# Mutating a nanobody against a YqcC-like domain

The target was a YqcC-like domain-containing protein from Kangiellaceae.

Target sequence: MSSIDWLTKYIEIFDRIEEHMLELELWSESHPGHHKLQSSMPFCVDTLQLEEWLQFVFLPKMREYVEEERLPPGPAQITPIAEETYKDQPELKSLIELLRKFDEISHLSHLH

Starting nanobody, numbered sequentially along the chain: EVQLVESGGGLVQAGGSLRLSCVASGITLSDNPMAWYRQPPGNERDWVATIIGGKTVYADSVKGRFTVSRDNAKNTLYLQMNSLEPEDTATYYCWDLLSNIWGQGTLVTVSS

Modelled complex:
């Protein structure tokens, strides 16, 4: 119920996502090019892969919210795109479940 | 100052088509996950579709009938709605996850 309780839950989720991405070898050691991050053309040439977006855009921005003691955005629905992206990779199920937890918390923390 | 403005709503007969627009300022749509939500009269907001990079996913209720696209030069997100049904009657919102900004919405009424 309190905002500090929600922020603590978010921090745990973000840490678990990063840990799982490292374990699954989805965490890149090199930054994608600046033009790739600035250009979001819809196809593969200039488009971030989902794991790149999670690492270089999503997690940094979500941690920024928490560092500023602000509630991360919601209600979010990012699980369906992860399910579609990774549908043929059952080893990624644990990562998808963490994203589902984020979506759930993002909905619950924004209820009145 | 991020701002999202939806337009293109109106009254349409069942089986018809409508294209909604969401014009963004203060952010670059191509860099952000965007989503369409809808709120039927007297109900909660329901997820419709998400676009991240070049990938789109849709709720089962609209799959095959609705298509999301973007015009990066106009910083505009579109929702093409075909084969409309009375159950599609709702206020439609675009949403930017990273900034947590919602538009004001545009009303779609589908008559039988």
């Amino acid at each position: 119920m309190s905002s500090i309780d929600w922020l603590t839950k978010y921090i745990e989720i973000f840490d678990r996502i990063e840990e799982h991405m490292l374990e699954l070898e989805l965490w890149s050691e090199s930054h994608p090019g600046h033009h790739k991050l600035q250009s979001s053309m819809p196809f593969c040439v200039d488009t971030l892969q989902l794991e790149e977006w999670l690492q270089f855009v999503f997690l940094p921005k979500m941690r920024e919210y928490v560092e500023e003691e602000r509630l991360p955005p919601g209600p979010a629905q990012i699980t369906p795109i992860a399910e579609e992206t990774y549908k043929d990779q059952p080893e990624l199920k644990s990562l998808i479940e963490l994203l589902r937890k984020f979506d759930e918390i993002s909905h619950l923390s924004h209820l009145h | 100052e991020v701002q999202l403005v939806e337009s293109g709503g109106g009254l349409v007969q069942a089986g018809g088509s409508l294209r909604l627009s969401c014009v963004a300022s203060g952010i670059t749509l191509s860099d952000n996950p965007m989503a369409w939500y809808r709120q039927p009269p007297g109900n909660e907001r329901d997820w419709v579709a998400t676009i991240i990079g070049g990938k789109t996913v849709y709720a089962d209720s609209v799959k095959g009938r609705f298509t999301v696209s973007r015009d990066n030069a106009k910083n505009t997100l579109y929702l093409q709605m075909n084969s409309l049904e009375p159950e599609d009657t709702a206020t439609y919102y675009c949403w930017d996850l990273l900034s947590n900004i919602w538009g004001q919405g545009t009303l779609v009424t589908v008559s039988s």

Every structure and binding outcome here was predicted by computation, and none was measured.

## S30N/L98R

Honestly, the S30N/L98R variant looked like a large step backward in predicted binding, so the starting design remained the running best. Binder Leu98, in CDR3, had rested against target Val57 and Lys61, while binder Ser30 had no consistent partner. The variant could not be placed reliably on the target. Arginine may have brought unwelcome positive charge near Lys61, although neither mutation was tested alone.

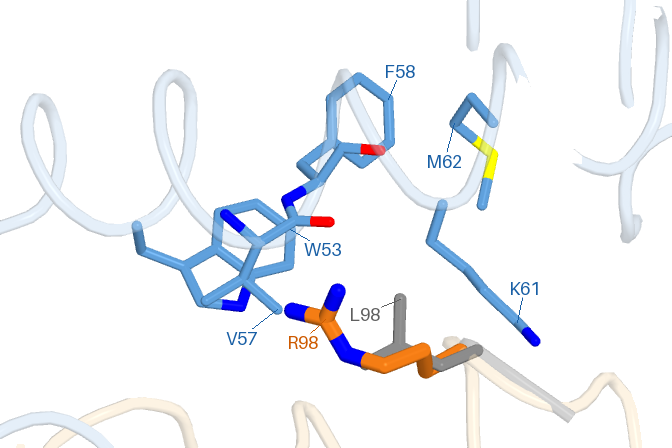
L98R overlaid on the earlier pose near target Val57 and Lys61, with the old side chain gray, the new one orange and target residues blue. Dashes in these pictures mark polar contacts in a single prediction; the text counts only contacts that most of the models share.

## L97I/L98P

With L97I/L98P in place, predicted binding was far weaker than for the running best. Binder Leu97 had touched target Phe58, and the backbone of binder Leu98 had hydrogen-bonded to target Tyr65. No convincing complex emerged. Proline restricts the backbone and isoleucine branches close to it, so either could have distorted this loop.

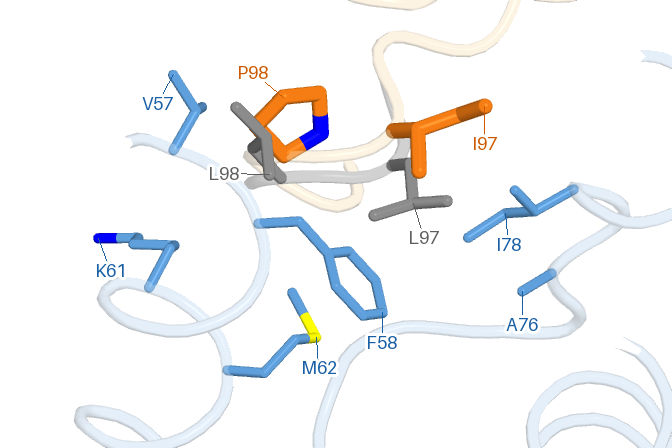
L97I/L98P beside target Val57, Phe58 and Lys61.

## S30N/L97R/L98V/S99A

According to the structural model, S30N/L97R/L98V/S99A sharply decreased binding. It replaced both CDR3 leucines along with binder Ser99, whose backbone had also bonded to target Tyr65. The binding geometry became uncertain. A charged arginine facing the hydrophobic surface around target Phe58 was one plausible cause among several.

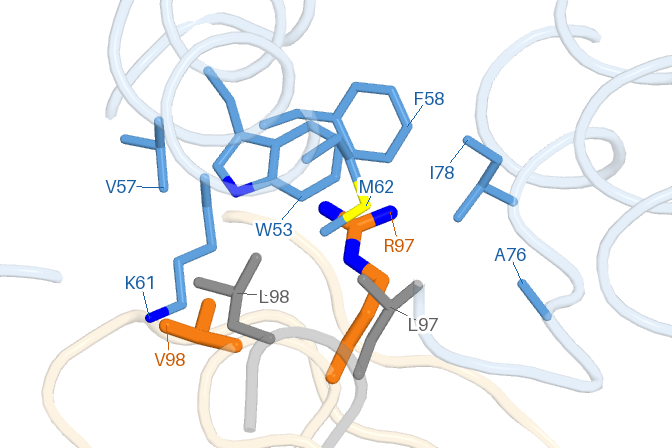
L97R/L98V overlaid on the earlier pose near target Val57, Phe58 and Met62.

## P33M

The predicted outcome of P33M for engagement of the target was essentially no change. Binder Pro33, in CDR1, had lain against target Trp53. The longer methionine kept that contact and reached target Ile78, while binder Leu97 also met Trp53. Extra contacts did not translate into a clear benefit, and the mutation was not kept.

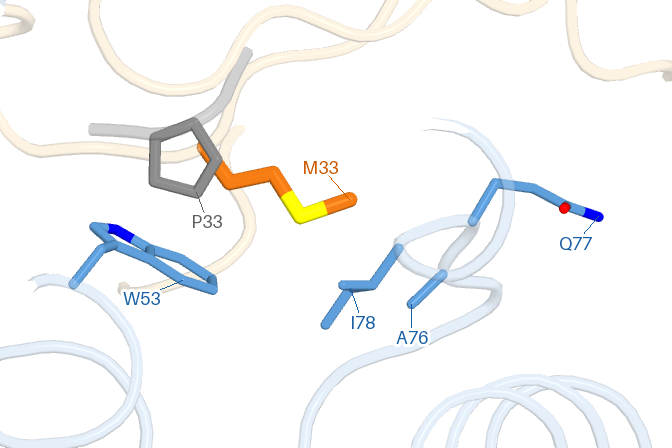
P33M beside target Trp53 and Ile78.

## I52R/V57A/L98K/S99A

When I52R/V57A/L98K/S99A was introduced into the running best, predicted binding declined steeply. In CDR2, binder Ile52 had contacted target Trp53 and Ile81, and binder Val57 had covered target Pro80 and Ile81. The variant found no dependable placement, perhaps because charges replaced hydrophobic contacts in two loops at once.

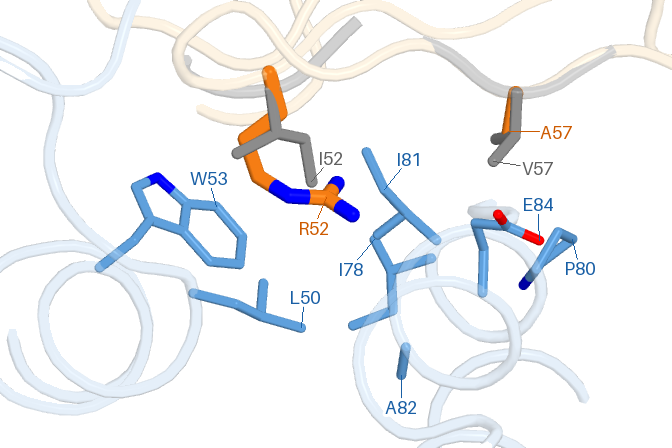
I52R/V57A overlaid on the earlier pose near target Trp53, Pro80 and Ile81.

## K55G

The K55G variant looked like a major setback in the prediction. Binder Lys55 had leaned on target Ile81 and hydrogen-bonded to target Thr85, and without it the model could not settle on a complex. Lysine offers both a hydrocarbon stem and a polar tip. Glycine offers neither, and may also have loosened CDR2.

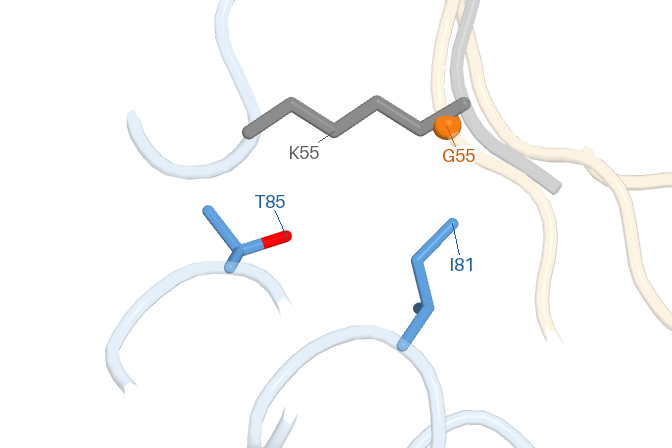
K55G beside target Ile81 and Thr85.

## L97A

With L97A in place, modelled binding was much weaker than for the running best. Trimming the binder side chain that had met target Phe58 was enough to leave the complex unresolved. This suggested that position 97 needed more hydrophobic bulk than alanine's methyl group could supply.

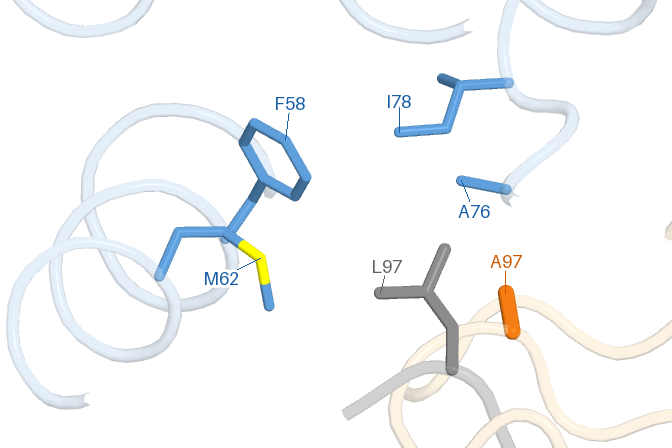
L97A beside target Phe58, Met62 and Ile78.

## D31G/V57I

According to the model, D31G/V57I greatly decreased binding. Binder Asp31 had made no lasting contact, whereas binder Val57 had sat against target Pro80 and Ile81. Isoleucine might have crowded that patch, or glycine might have made CDR1 too flexible, but there was no trustworthy structure to distinguish these possibilities.

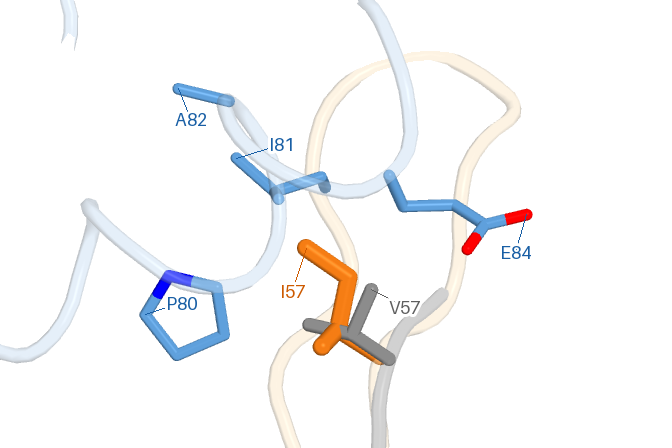
V57I overlaid on the earlier pose near target Pro80, Ile81 and Glu84.

## I52L

The computed outcome of I52L was an improvement, and this variant replaced the starting design as the running best. Binder Leu52 touched target Trp53 and Ile81 just as isoleucine had, so the contacts alone did not explain the gain. Leucine is the same size but branches farther from the backbone, which may have fitted this surface better.

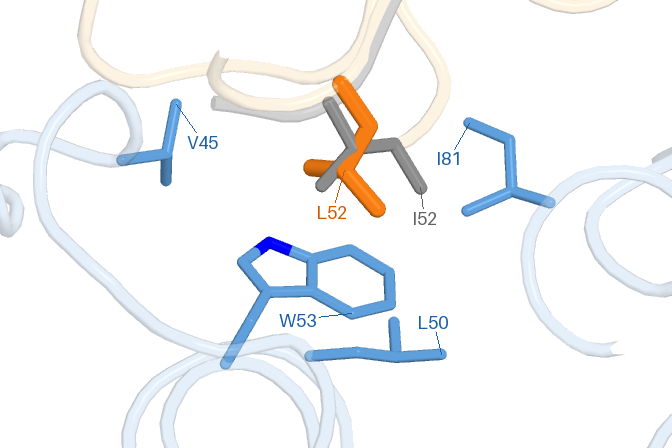
I52L beside target Trp53 and Ile81.

## S30V/L52I/G53R/W95M

When S30V/L52I/G53R/W95M was introduced, predicted binding fell heavily. Binder Trp95 had spread across the target stretch from Pro73 to Ala76, while binder Ser30 and Gly53 had only grazed the surface. No credible arrangement remained. Methionine may have been a poor substitute for the broad, flat ring, but the variant also undid the favorable I52L.

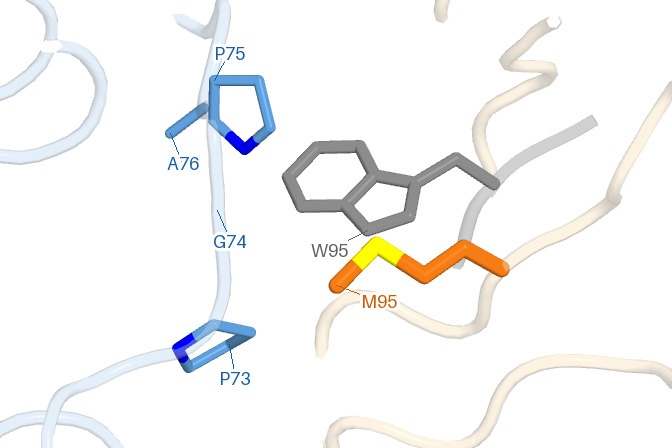
W95M beside target Pro73, Gly74, Pro75 and Ala76.

## L52V/L97P

Frankly, L52V/L97P looked like a long step backward in modelled binding. It removed the binder leucines that had met target Trp53 and Ile81 on one side and Phe58 on the other, and the nanobody's position became uncertain. Both replacements had less reach, and proline may also have bent CDR3.

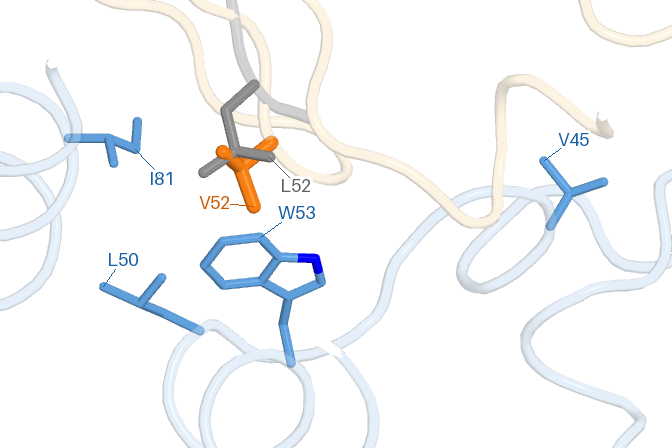
L52V near target Leu50, Trp53 and Ile81.

## D31N/P33G/L52N/N100Y

With D31N/P33G/L52N/N100Y in place, binding was predicted to be far weaker than for the running best. Binder Pro33 and Leu52 had both contacted target Trp53, and binder Asn100 had met target Pro73. The new contacts could not be assigned reliably. Stripping nonpolar surface from around Trp53 could have contributed to the loss.

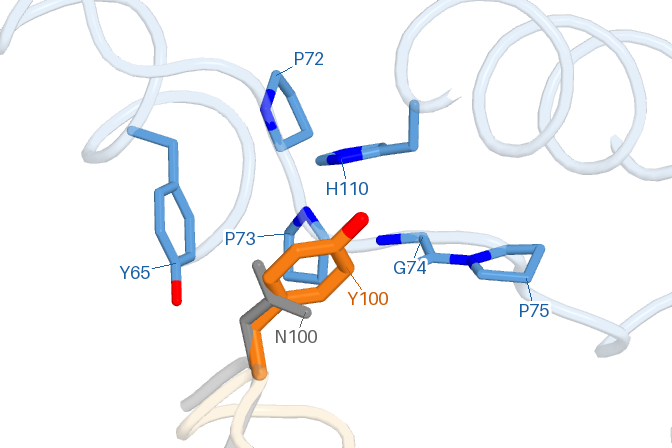
N100Y overlaid on the earlier pose near target Tyr65 and Pro73.

## D31N/P33L

According to the structural model, D31N/P33L increased binding, and both mutations joined I52L in the running best. Binder Asp31 had merely brushed target Val45. Asn31 hydrogen-bonded to the backbone of target Leu37 and, through its own backbone, to target Trp53.

Binder Leu33 kept the Trp53 contact and added target Ile78, while binder Leu97 gained target Trp53 and Pro73. Methionine at position 33 had also reached Ile78 without benefit, so that contact was an incomplete explanation, and neither mutation could take sole credit.

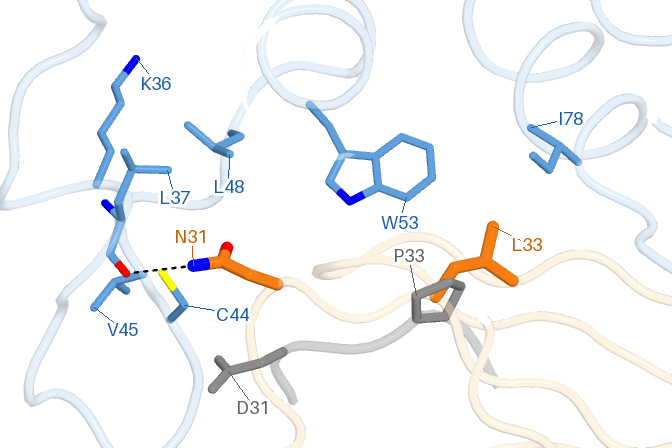
D31N/P33L among target Leu37, Val45, Trp53 and Ile78.

## N31W/N100I

The predicted outcome of N31W/N100I for engagement of the target was a large loss. Binder Trp31 lay against target Leu48 and Val57 but lacked the hydrogen bonds of Asn31. Binder Ile100 touched target Tyr65 and Pro73 but gave up a bond from Asn100 to the backbone of target Gly74. Binder Leu52 also lost target Ile81. The added hydrophobic contacts apparently did not make up for what was disturbed.

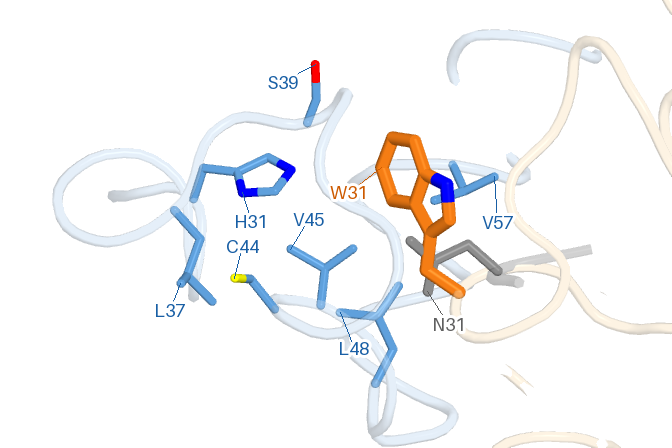
N31W near target Leu37, Leu48 and Val57.

## L33G/L52I/G54D/L97F

When L33G/L52I/G54D/L97F was introduced into the running best, computed binding declined. Binder Phe97 retained leucine's partners and added target Met62, Ala76 and Phe102. However, binder Gly33 scarcely reached target Trp53, and hydrogen bonds to target Leu37 and Tyr65 disappeared. Binder Asp54 found no stable partner. Losing the side chain at position 33 and reversing I52L may have outweighed any benefit from the ring.

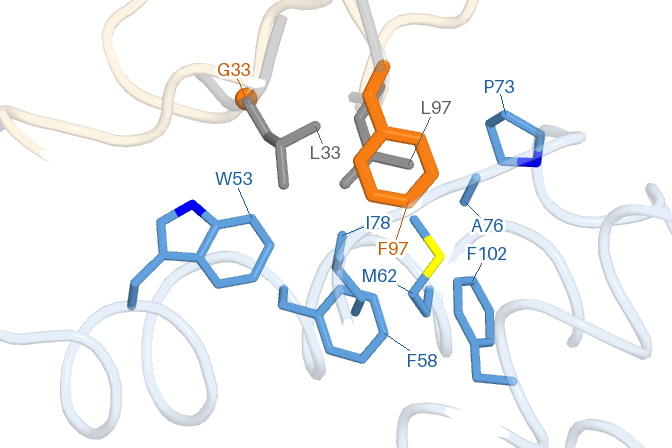
L33G/L97F among target Trp53, Phe58, Met62 and Phe102.

## T50N/V57I/S99A/N100Y

The T50N/V57I/S99A/N100Y variant looked like a big step backward for predicted binding. Binder Asn50 still touched target Ile81, but binder Ile57 lost target Pro80 and Ile81, keeping only Glu84. Binder Tyr100 reached target Met62, while binder Ala99 lacked the backbone bond to target Tyr65. The whole nanobody shifted and its Asn31 lost its hydrogen bonds, possibly because the larger side chains could not fit the previous arrangement.

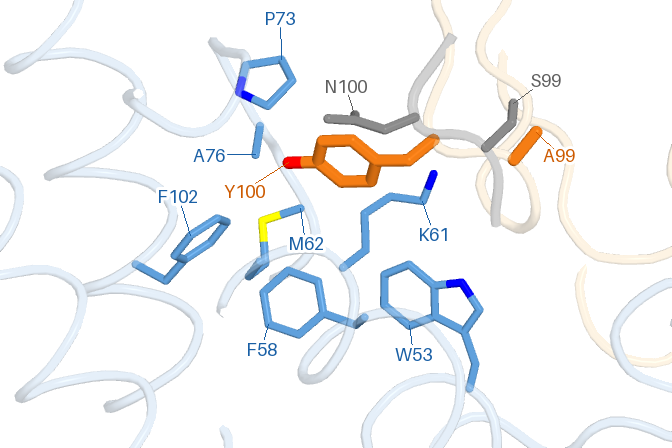
S99A/N100Y near target Lys61, Met62 and Pro73, with the old binder overlaid on the new pose.

## N31D/G54D/K55R/L97F

With N31D/G54D/K55R/L97F in place, predicted binding was stronger, and this variant became the running best. Binder Leu97 had touched target Trp53, Phe58 and Pro73. Phe97 kept these and added Met62, Ala76, Ile78 and Phe102, consistent with a ring filling a hydrophobic pocket. Binder Arg55 traded lysine's contact with target Thr85 for a hydrogen bond to the backbone of target Leu48.

Binder Asp31 lost asparagine's hydrogen bonds and sat near the like charge of target Asp46, which binder Asp54 also skimmed. Meanwhile, binder Asn32 gained a bond to target Trp53. Phe97 offered an appealing explanation for the net gain, but it was never tested alone and had also appeared in a losing variant.

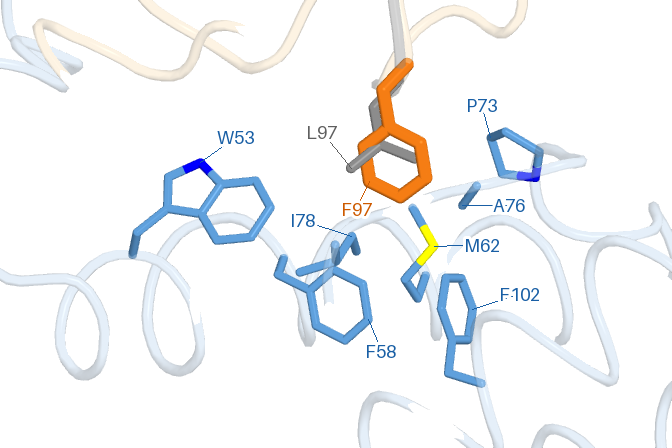
L97F among target Trp53, Phe58, Met62, Ile78 and Phe102.

## L52V

According to the model, L52V decreased binding severely, and it was not kept. Binder Val52 still touched target Trp53 and Ile81. Elsewhere, binder Asn32 and Ser99 lost their bonds to target Trp53 and Tyr65, respectively, and binder Trp102 left target Pro75. The shorter side chain may have subtly changed how the wider interface was seated.

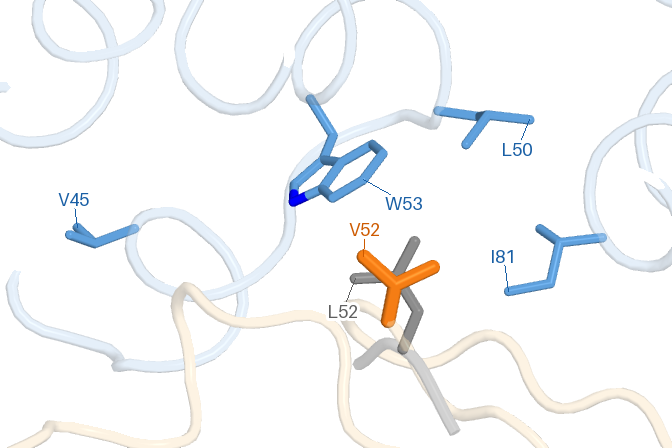
L52V beside target Trp53 and Ile81.

## The final design and what the target wants

The overall best carried P33L/I52L/G54D/K55R/L97F, with position 31 back at its original aspartate. Its predicted binding was far better than that of the starting design, and its interface was modelled with confidence.

Final sequence: EVQLVESGGGLVQAGGSLRLSCVASGITLSDNLMAWYRQPPGNERDWVATILGDRTVYADSVKGRFTVSRDNAKNTLYLQMNSLEPEDTATYYCWDFLSNIWGQGTLVTVSS

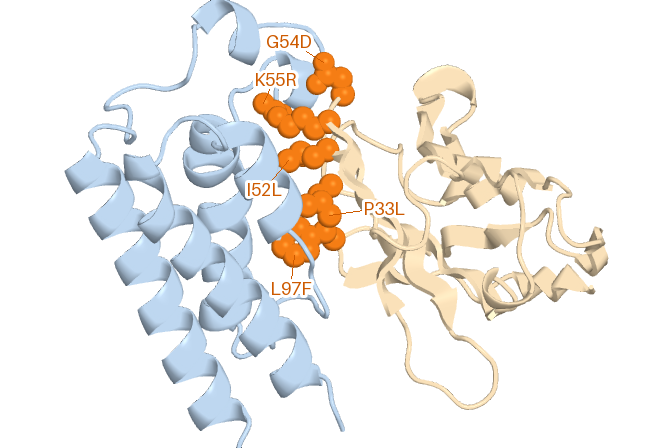
The whole final complex, with the target pale blue, the binder pale orange and side chains that differ from the start as orange spheres.

The predictions favored a closely fitted hydrophobic core: binder Phe97 in the pocket around target Phe58, Leu52 against target Trp53 and Ile81, and a nonpolar residue such as Leu33 beside Trp53. The preference for leucine at position 52 had the most direct support.

Around that core, the favored designs kept binder Trp95 along target Pro73 to Ala76, binder Val57 on target Pro80 and Ile81, and binder Asn100 by target Pro73. They also preserved backbone bonds from binder Leu98 and Ser99 to target Tyr65, and a long, basic side chain at binder position 55. Framework Tyr37, Trp47 and Trp102 made contacts but were never varied.

The predictions argued most clearly against shrinking binder positions 52, 55 or 97. Less directly, through combined mutations, they disfavored charge or proline at 97 and 98, polar residues at 52, glycine at 33, and bulkier hydrophobic side chains at 31, 57 and 100.